Nanobody substitutions against a putative HNH endonuclease

Target, a putative HNH endonuclease: MKKHTKIYMQHFDYCLDDVILCEYCNAVAVDIHHIEPRGMGGSKTKDFIANLVALCRSCHIKAEQNKEFNKKVKEIHLKNI

Starting nanobody: QVQLVETGGGLVQAGGSLRLSCAASGNISSTDGMGWFRQAPGKQRELVAAIYKKGSTEYADSVKGRFTISRDNTKGSVYLQMNSLKPEDTAVYYCAALSVYPDDDDADYWGRGTQVTVSS

The two are predicted to dock like this:
């Protein structure tokens, strides 16, 4: 399991068998999205909970392509942590 | 105008302790959390410790067990107790308010920084 996924699961007390839900739409999440990207090379300096949000595939694509949607996602996430 | 102001930095011998404080001047609407970041020359700025709106805390692996973040809810001040300091902890330490729209380059959410230098 990747380190940033462990950070996310530990913060929200997810067990390995749990289904993780998209914080925006409540569909099944497929990835842990970096709100501020790590950049090329995958720097770990961006692996902290305020920067990590679970998203479904469609919301993840939207967040990567649309800065305003990414900001909405961040707003929702900061209320949950 | 509101600013975050760091105090408590300085020069200390390896194994020593420092306590950093962060205070908001003026009327800042507190965000959903506050934290400490640090940047050494030639390196990217990294999270050191954060305390979130609901009270949970997060630490970089390199400081776990040595550093403790705390918050005075009545003042909105945030502190970083740094124990067992090592030369690799040498950096400029920045206080940050985590907000709805934090930006690493946004001066409104970052303090000016305080130098911590740990000599061997």
């Amino acid at each position: 399991m990747k380190k940033h996924t462990k950070i996310y699961m530990q913060h929200f007390d997810y067990c390995l068998d749990d289904v993780i839900l998209c914080e925006y739409c409540n569909a099944v999440a497929v990835d842990i999205h970096h709100i501020e990207p790590r950049g090329m090379g995958g720097s770990k300096t961006k692996d902290f909970i305020a920067n990590l949000v679970a998203l479904c595939r469609s919301c993840h694509i939207k967040a990567e392509q649309n800065k305003e949607f990414n900001k909405k996602v961040k707003e929702i996430h900061l209320k949950n942590i | 105008q509101v600013q975050l102001v760091e105090t408590g930095g300085g020069l200390v011998q390896a194994g020593g302790s420092l306590r950093l404080s962060c205070a908001a001047s003026g009327n800042i609407s507190s965000t959903d959390g506050m934290g400490w970041f640090r940047q050494a020359p030639g390196k990217q700025r990294e999270l050191v410790a954060a305390i979130y709106k609901k009270g949970s805390t997060e630490y970089a692996d390199s400081v776990k067990g040595r550093f403790t973040i705390s918050r005075d809810n009545t003042k909105g001040s945030v502190y970083l107790q740094m124990n067992s300091l090592k030369p690799e902890d040498t950096a400029v330490y920045y206080c940050a308010a985590l907000s709805v729209y934090p930006d690493d380059d946004d001066a409104d959410y970052w303090g000016r920084g305080t130098q911590v230098t740990v000599s061997s």

The starting nanobody covers a hydrophobic patch made of target Phe48, Ile49, Ala50 and Ile81, using its framework and CDR2, while CDR3 lies by the helix carrying target Glu75. Numbering is sequential along each chain, not by an antibody scheme. All structures and changes in binding are computed, not measured. Substitutions are always in the nanobody, and each round is compared with the running best, which changes only where stated.

Round 1 changes Glu58 to Phe and Pro102 to Gln. Glu58, in CDR2, rests against target Phe48 and Ile49 and hydrogen bonds to the latter's backbone; Pro102, in CDR3, has no lasting contact. The pair is predicted to weaken binding greatly, and no reliable complex emerges. Phe cannot make that hydrogen bond, though losing proline's rigidity may also matter.

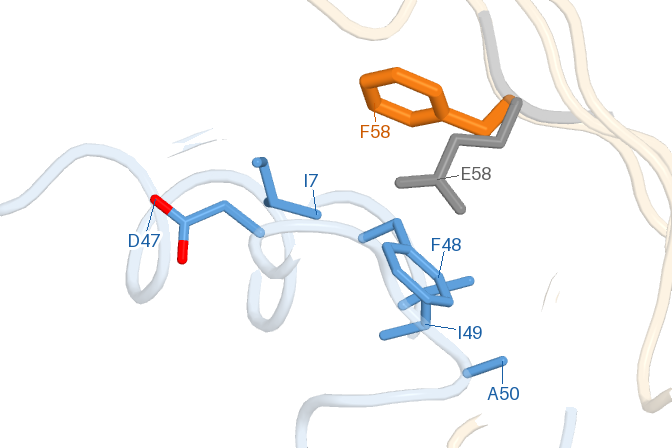
Glu58 to Phe near target Phe48 and Ile49, with the old side chain gray, the new one orange and target residues blue. In every panel, a dashed line is a polar contact in that particular model; the text counts only contacts that most of the models share.

Round 2 takes the same Glu58 to Thr, along with Ser99 to Trp in CDR3, where the serine grazes target Lys74 and Leu78. Predicted binding is much weaker, with no settled placement. Thr may be too short to reach the target backbone, or Trp too bulky.

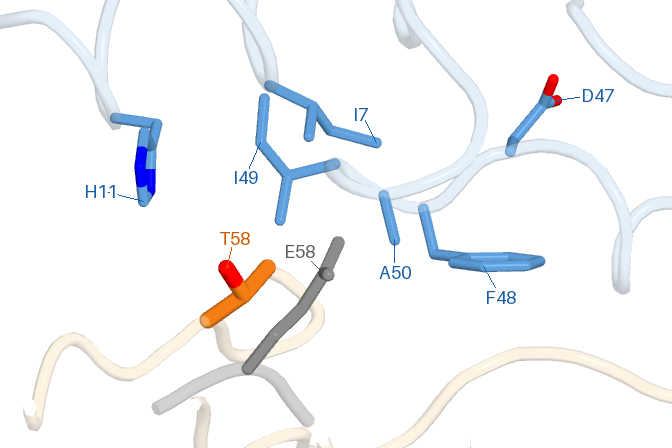
Glu58 to Thr near target Phe48 and Ile49.

Round 3 combines Asp32 to Thr with Tyr52 to Leu. Asp32, in CDR1, skims target Leu78, while Tyr52, in CDR2, lies against target Ile49, Ala50 and Ile81. Binding is predicted to weaken sharply, and the binding mode becomes uncertain. Leucine may cover the patch less well than a flat ring.

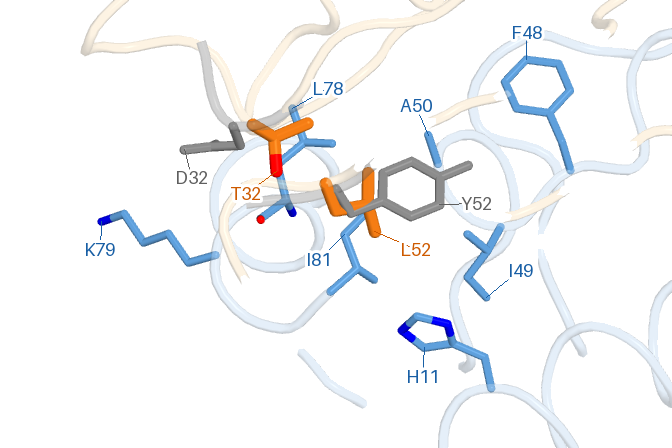
Tyr52 to Leu and Asp32 to Thr, overlaid on the earlier pose, with target Ile49, Leu78 and Ile81.

Round 4 alters only that patch-covering ring, Tyr52 to Asp. This is predicted to weaken binding greatly, leaving no dependable pose. A short, charged side chain probably suits these nonpolar neighbors poorly.

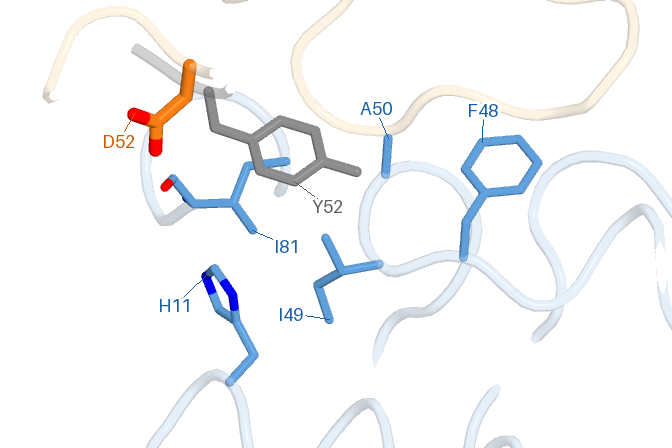
Tyr52 to Asp, overlaid on the earlier pose, with target Ile49, Ala50 and Ile81.

Round 5 pairs Tyr52 to Phe with Val100 to Leu; the CDR3 valine sits against target Glu75. Modelled binding falls steeply, and the nanobody cannot be placed reliably. Phe keeps the ring, so the missing hydroxyl or the larger leucine could be responsible.

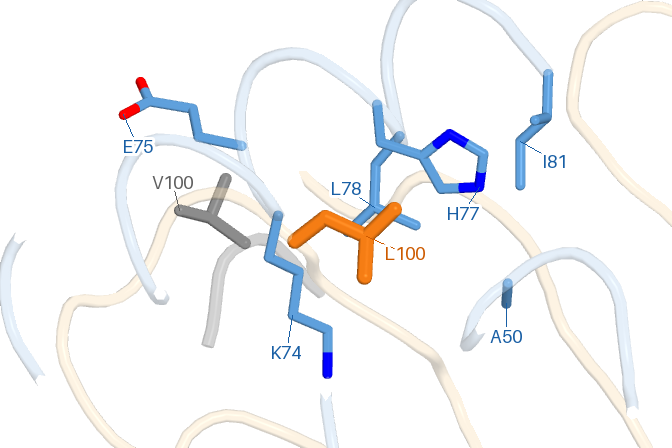
Val100 to Leu, overlaid on the earlier pose, with target Lys74, Glu75 and Leu78.

Round 6 changes Asp32 to Tyr and Tyr101 to Arg, residues that brush target Leu78 and Lys71 respectively. Predicted binding is about unchanged. Tyr32 finds no steady partner, Arg101 still only brushes target Lys71, and framework contacts with target Phe48 and Ser43 drop out. Both positions seem to allow some variation.

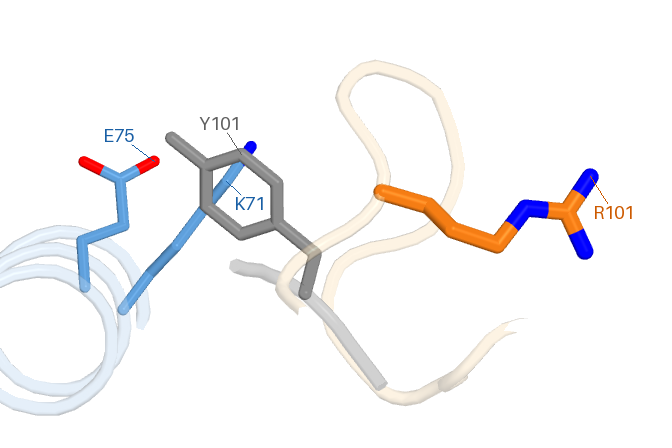
Tyr101 to Arg near target Lys71 and Glu75.

Round 7 changes Ser99 to Glu, at the fringe of target Lys74 and Leu78. The substitution is predicted to weaken binding, and no clear pose remains. Despite the nearby lysine, a carboxylate may sit badly beside the leucine.

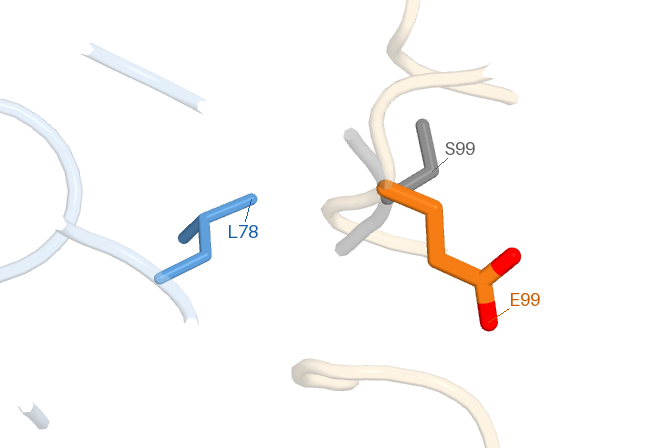
Ser99 to Glu near target Leu78.

Round 8 combines Lys54 to Leu with Val100 to Leu. Lys54, in CDR2, hydrogen bonds to the backbone of target Asn80 and touches target Ile81; Val100 meets target Glu75. The prediction is far weaker binding, without a trustworthy complex. Leu100 is shared with round 5, which makes it suspect, but it is not tested alone.

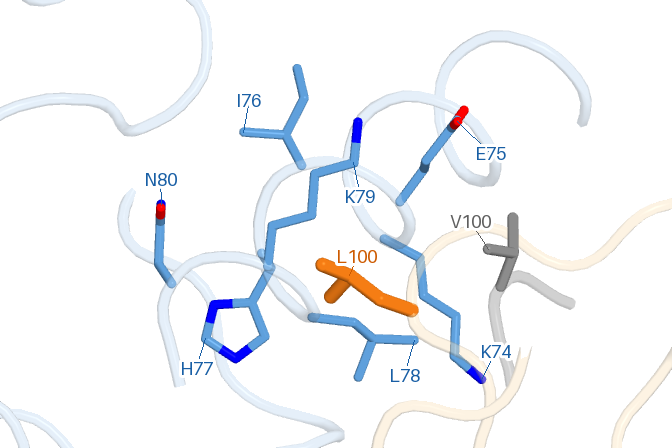
Val100 to Leu, overlaid on the earlier pose, with target Lys74, Glu75 and Leu78.

Round 9 makes Tyr52 to Asn on the hydrophobic patch and Asp104 to Leu at a CDR3 position lacking steady contact. Together they are predicted to weaken binding severely, with no defined placement. Loss of the tyrosine is the likelier cause, given round 4.

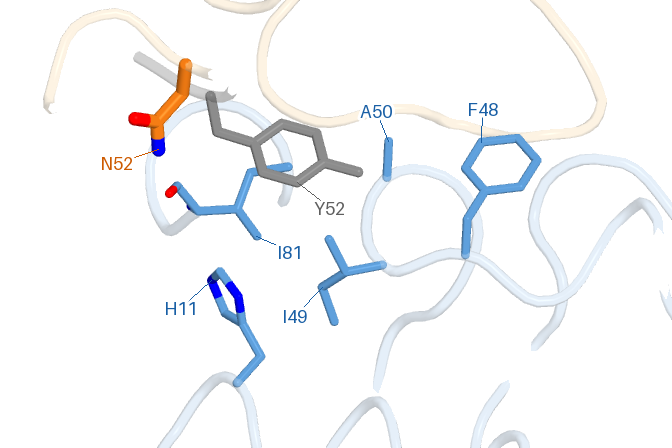
Tyr52 to Asn, overlaid on the earlier pose, with target Ile49, Ala50 and Ile81.

Round 10 changes Leu98 to Phe in CDR3, where the leucine only just reaches target Ala50. This is predicted to strengthen binding and becomes the running best. Phe98 presses against target Phe48 and Ala50. The ring probably fills the hydrophobic space better, outweighing lost framework contacts with target Lys3, Ser43 and Thr45.

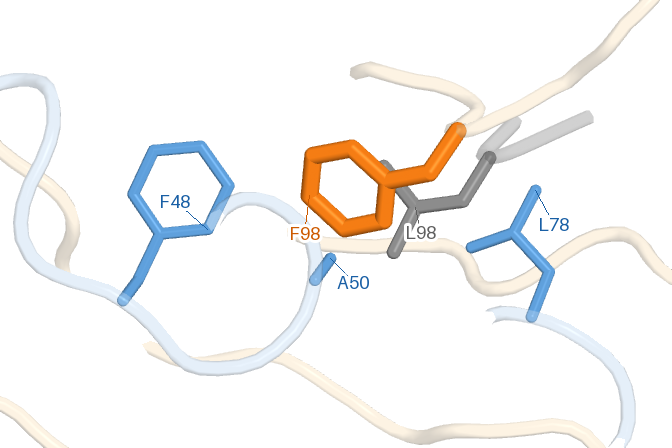
Leu98 to Phe near target Phe48, Ala50 and Leu78.

Round 11 brings Ser56 to Lys and Ala107 to Ser. Ser56, in CDR2, hydrogen bonds to the backbone of target Ile81, and Ala107, in CDR3, grazes target Lys74. Predicted binding strengthens, and both are carried forward. Lys56 lies along target His11, bonds to its backbone and forms a salt bridge with target Asp13. Ser107 hydrogen bonds to target Lys74, while nanobody Tyr101 loses a backbone bond to target Lys71. Either new polar link could explain the gain.

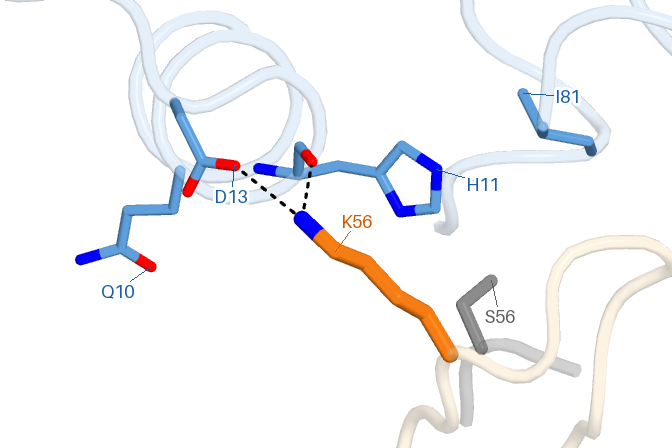
Ser56 to Lys near target His11, Asp13 and Ile81.

Round 12 changes Pro102 to Trp and Ser107 to Val. The proline has no steady partner, and the serine bonds to target Lys74. A large weakening is predicted, and the pose is unresolved. Val lacks the hydroxyl, and Trp may reshape the loop.

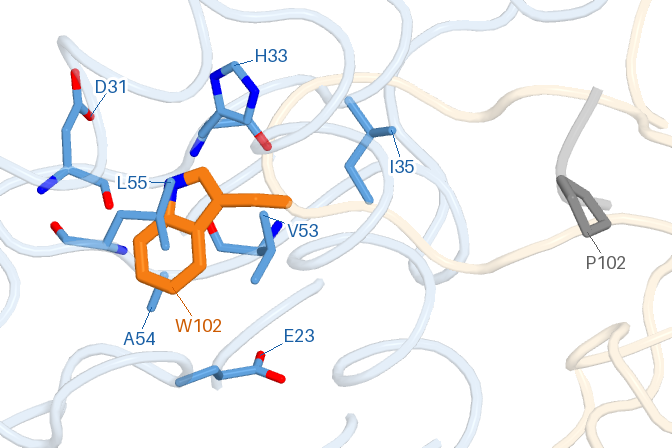
Pro102 to Trp, overlaid on the earlier pose, with target His33, Ile35 and Val53.

Round 13 makes Glu58 to Thr and Ser107 to Leu, at residues bonded to the target Ile49 backbone and target Lys74 respectively. Computed binding is far weaker, with no credible pose. Both hydrogen bonds are plausibly lost.

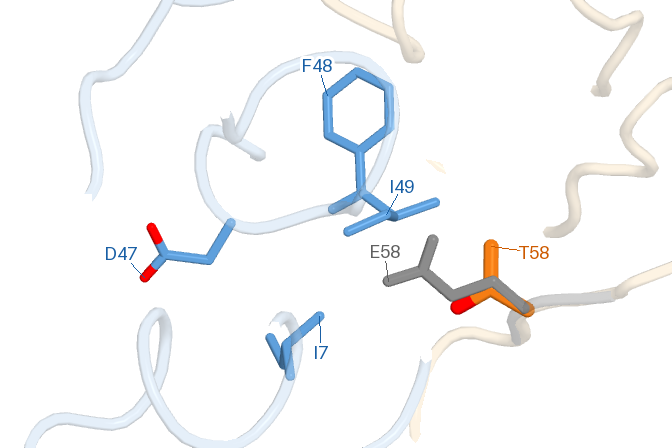
Glu58 to Thr, overlaid on the earlier pose, with target Phe48 and Ile49.

Round 14 changes Asp108 to Glu. This CDR3 aspartate touches target Met40 and forms a salt bridge with target Lys74. Binding is predicted to weaken. Glu108 keeps the methionine contact but trades the bridge for a hydrogen bond to the target Gly41 backbone, as nanobody Ser107 settles against the lysine. The extra length probably misplaces the carboxylate.

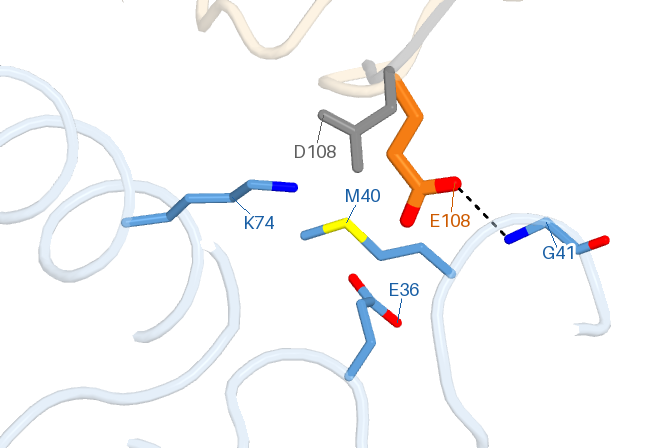
Asp108 to Glu near target Met40, Gly41 and Lys74.

Round 15 combines Asp32 to Arg with Asp108 to Gly. Asp32 now rests on target Leu78, and Asp108 meets target Met40 and Lys74. The pair is predicted to weaken binding greatly. Neither new residue holds a contact and the nanobody shifts, suggesting that one or both aspartates help position it.

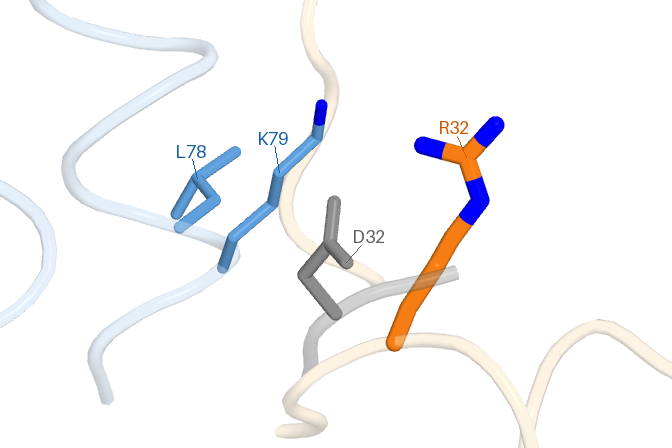
Asp32 to Arg near target Leu78 and Lys79.

Round 16 makes Ser99 to Trp and Asp108 to Gln, where the serine skims target Lys74 and the aspartate pairs with it. Predicted binding drops sharply. Trp99 only grazes target Lys74 and Leu78, and Gln108 only grazes target Glu36 and Lys74, though nanobody Tyr52 gains contact with target His11. Losing the aspartate's contacts is a plausible cause.

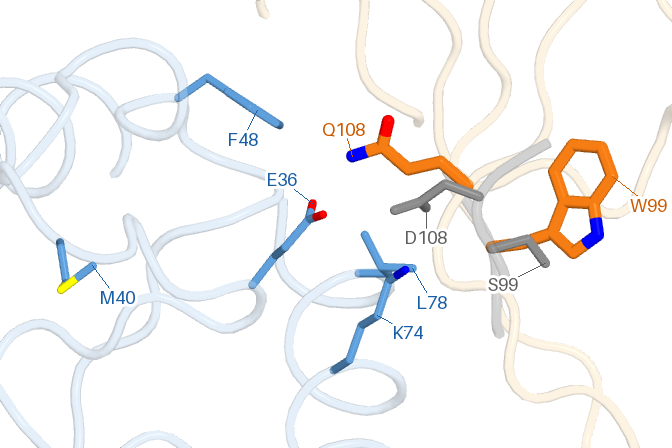
Asp108 to Gln and Ser99 to Trp near target Glu36, Met40, Lys74 and Leu78.

Round 17 changes Asp32 to Arg, beside target Leu78, and Asp108 to Asn, beside target Met40 and Lys74. Binding is expected to be much weaker, and no reliable complex forms. Asn keeps aspartate's size without its charge, hinting that charge matters, but Arg32 confounds the comparison.

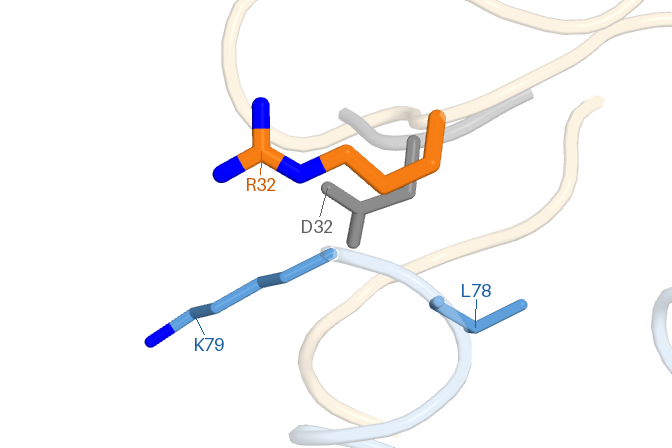
Asp32 to Arg near target Leu78 and Lys79.

Round 18 pairs Ser99 to Val with Asp105 to Gly. The serine lightly touches target Lys74 and Leu78, and the aspartate target Lys71. The pair is predicted to strengthen binding and joins the running best. Val99 merely brushes target Leu78 and Gly105 target Lys71, so their own contacts do not explain it. CDR3 may settle differently: nanobody Tyr101 regains its backbone bond to target Lys71, while Asp108 loses its bridge to target Lys74, which therefore seems dispensable. Nanobody Lys53 also reaches target Lys79.

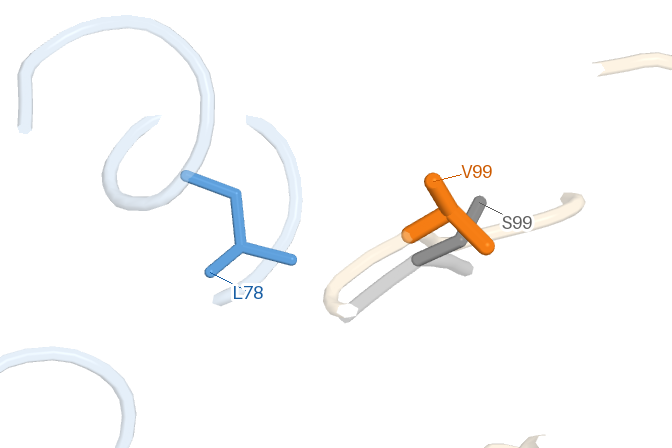
Ser99 to Val near target Leu78.

Round 19 changes Glu58 to Asp and Tyr101 to Ser. Glu58 touches target Phe48 and bonds to the target Ile49 backbone; the Tyr101 backbone bonds to target Lys71. The prediction is weaker binding. Asp58 bonds to target His11 instead, probably for lack of reach, and Ser101 only skims the lysine. Framework contacts with target Ser43 and Lys44 are lost, which gains at target His11 and Lys74 apparently do not offset.

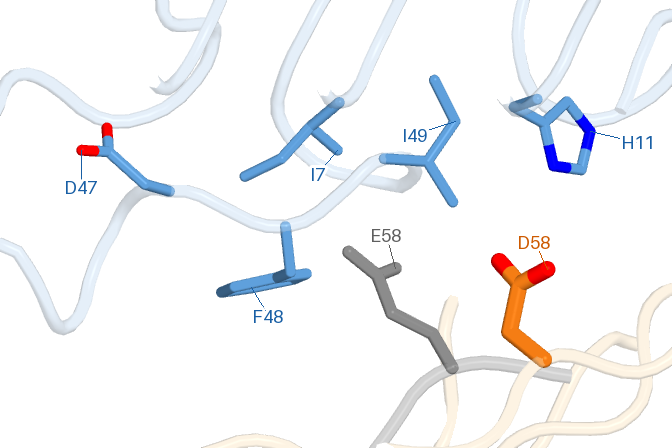
Glu58 to Asp near target His11, Phe48 and Ile49.

The best design overall carries Ser56 to Lys, Leu98 to Phe, Ser99 to Val, Asp105 to Gly and Ala107 to Ser. It is predicted to bind far more strongly than the start, with a confidently modelled interface.

Final nanobody: QVQLVETGGGLVQAGGSLRLSCAASGNISSTDGMGWFRQAPGKQRELVAAIYKKGKTEYADSVKGRFTISRDNTKGSVYLQMNSLKPEDTAVYYCAAFVVYPDDGDSDYWGRGTQVTVSS

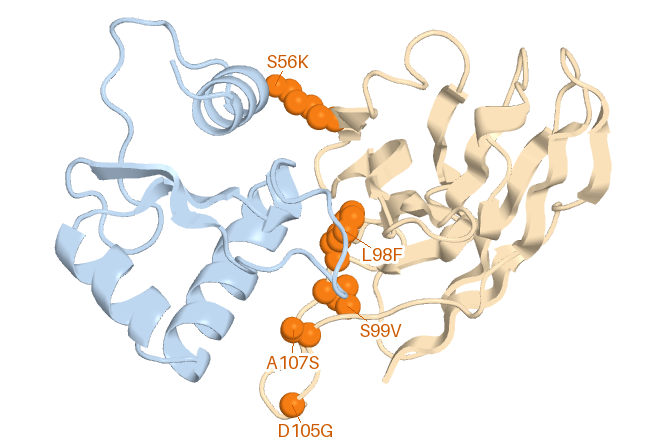
The final complex, with the target pale blue, the nanobody pale orange and the substituted side chains as orange spheres.

The predictions favor aromatic cover for the target's hydrophobic patch, from nanobody Tyr52 and Phe98, supported by framework Phe37 and Leu47. Around it they favor polar side chains of the right reach: Glu58 for the target Ile49 backbone, and Asp rather than Glu at 108, beside target Met40. Lys56 and Ser107, facing target Asp13 and Lys74, are favored as a pair, as are Val99 and Gly105. The predictions argue against an acid at nanobody position 52 or 99. On evidence mostly from paired substitutions, they also discourage replacing Tyr52, Glu58, Pro102 or Asp108, and placing Arg at 32, Trp at 99, Leu at 100 or a branched hydrophobic residue at 107.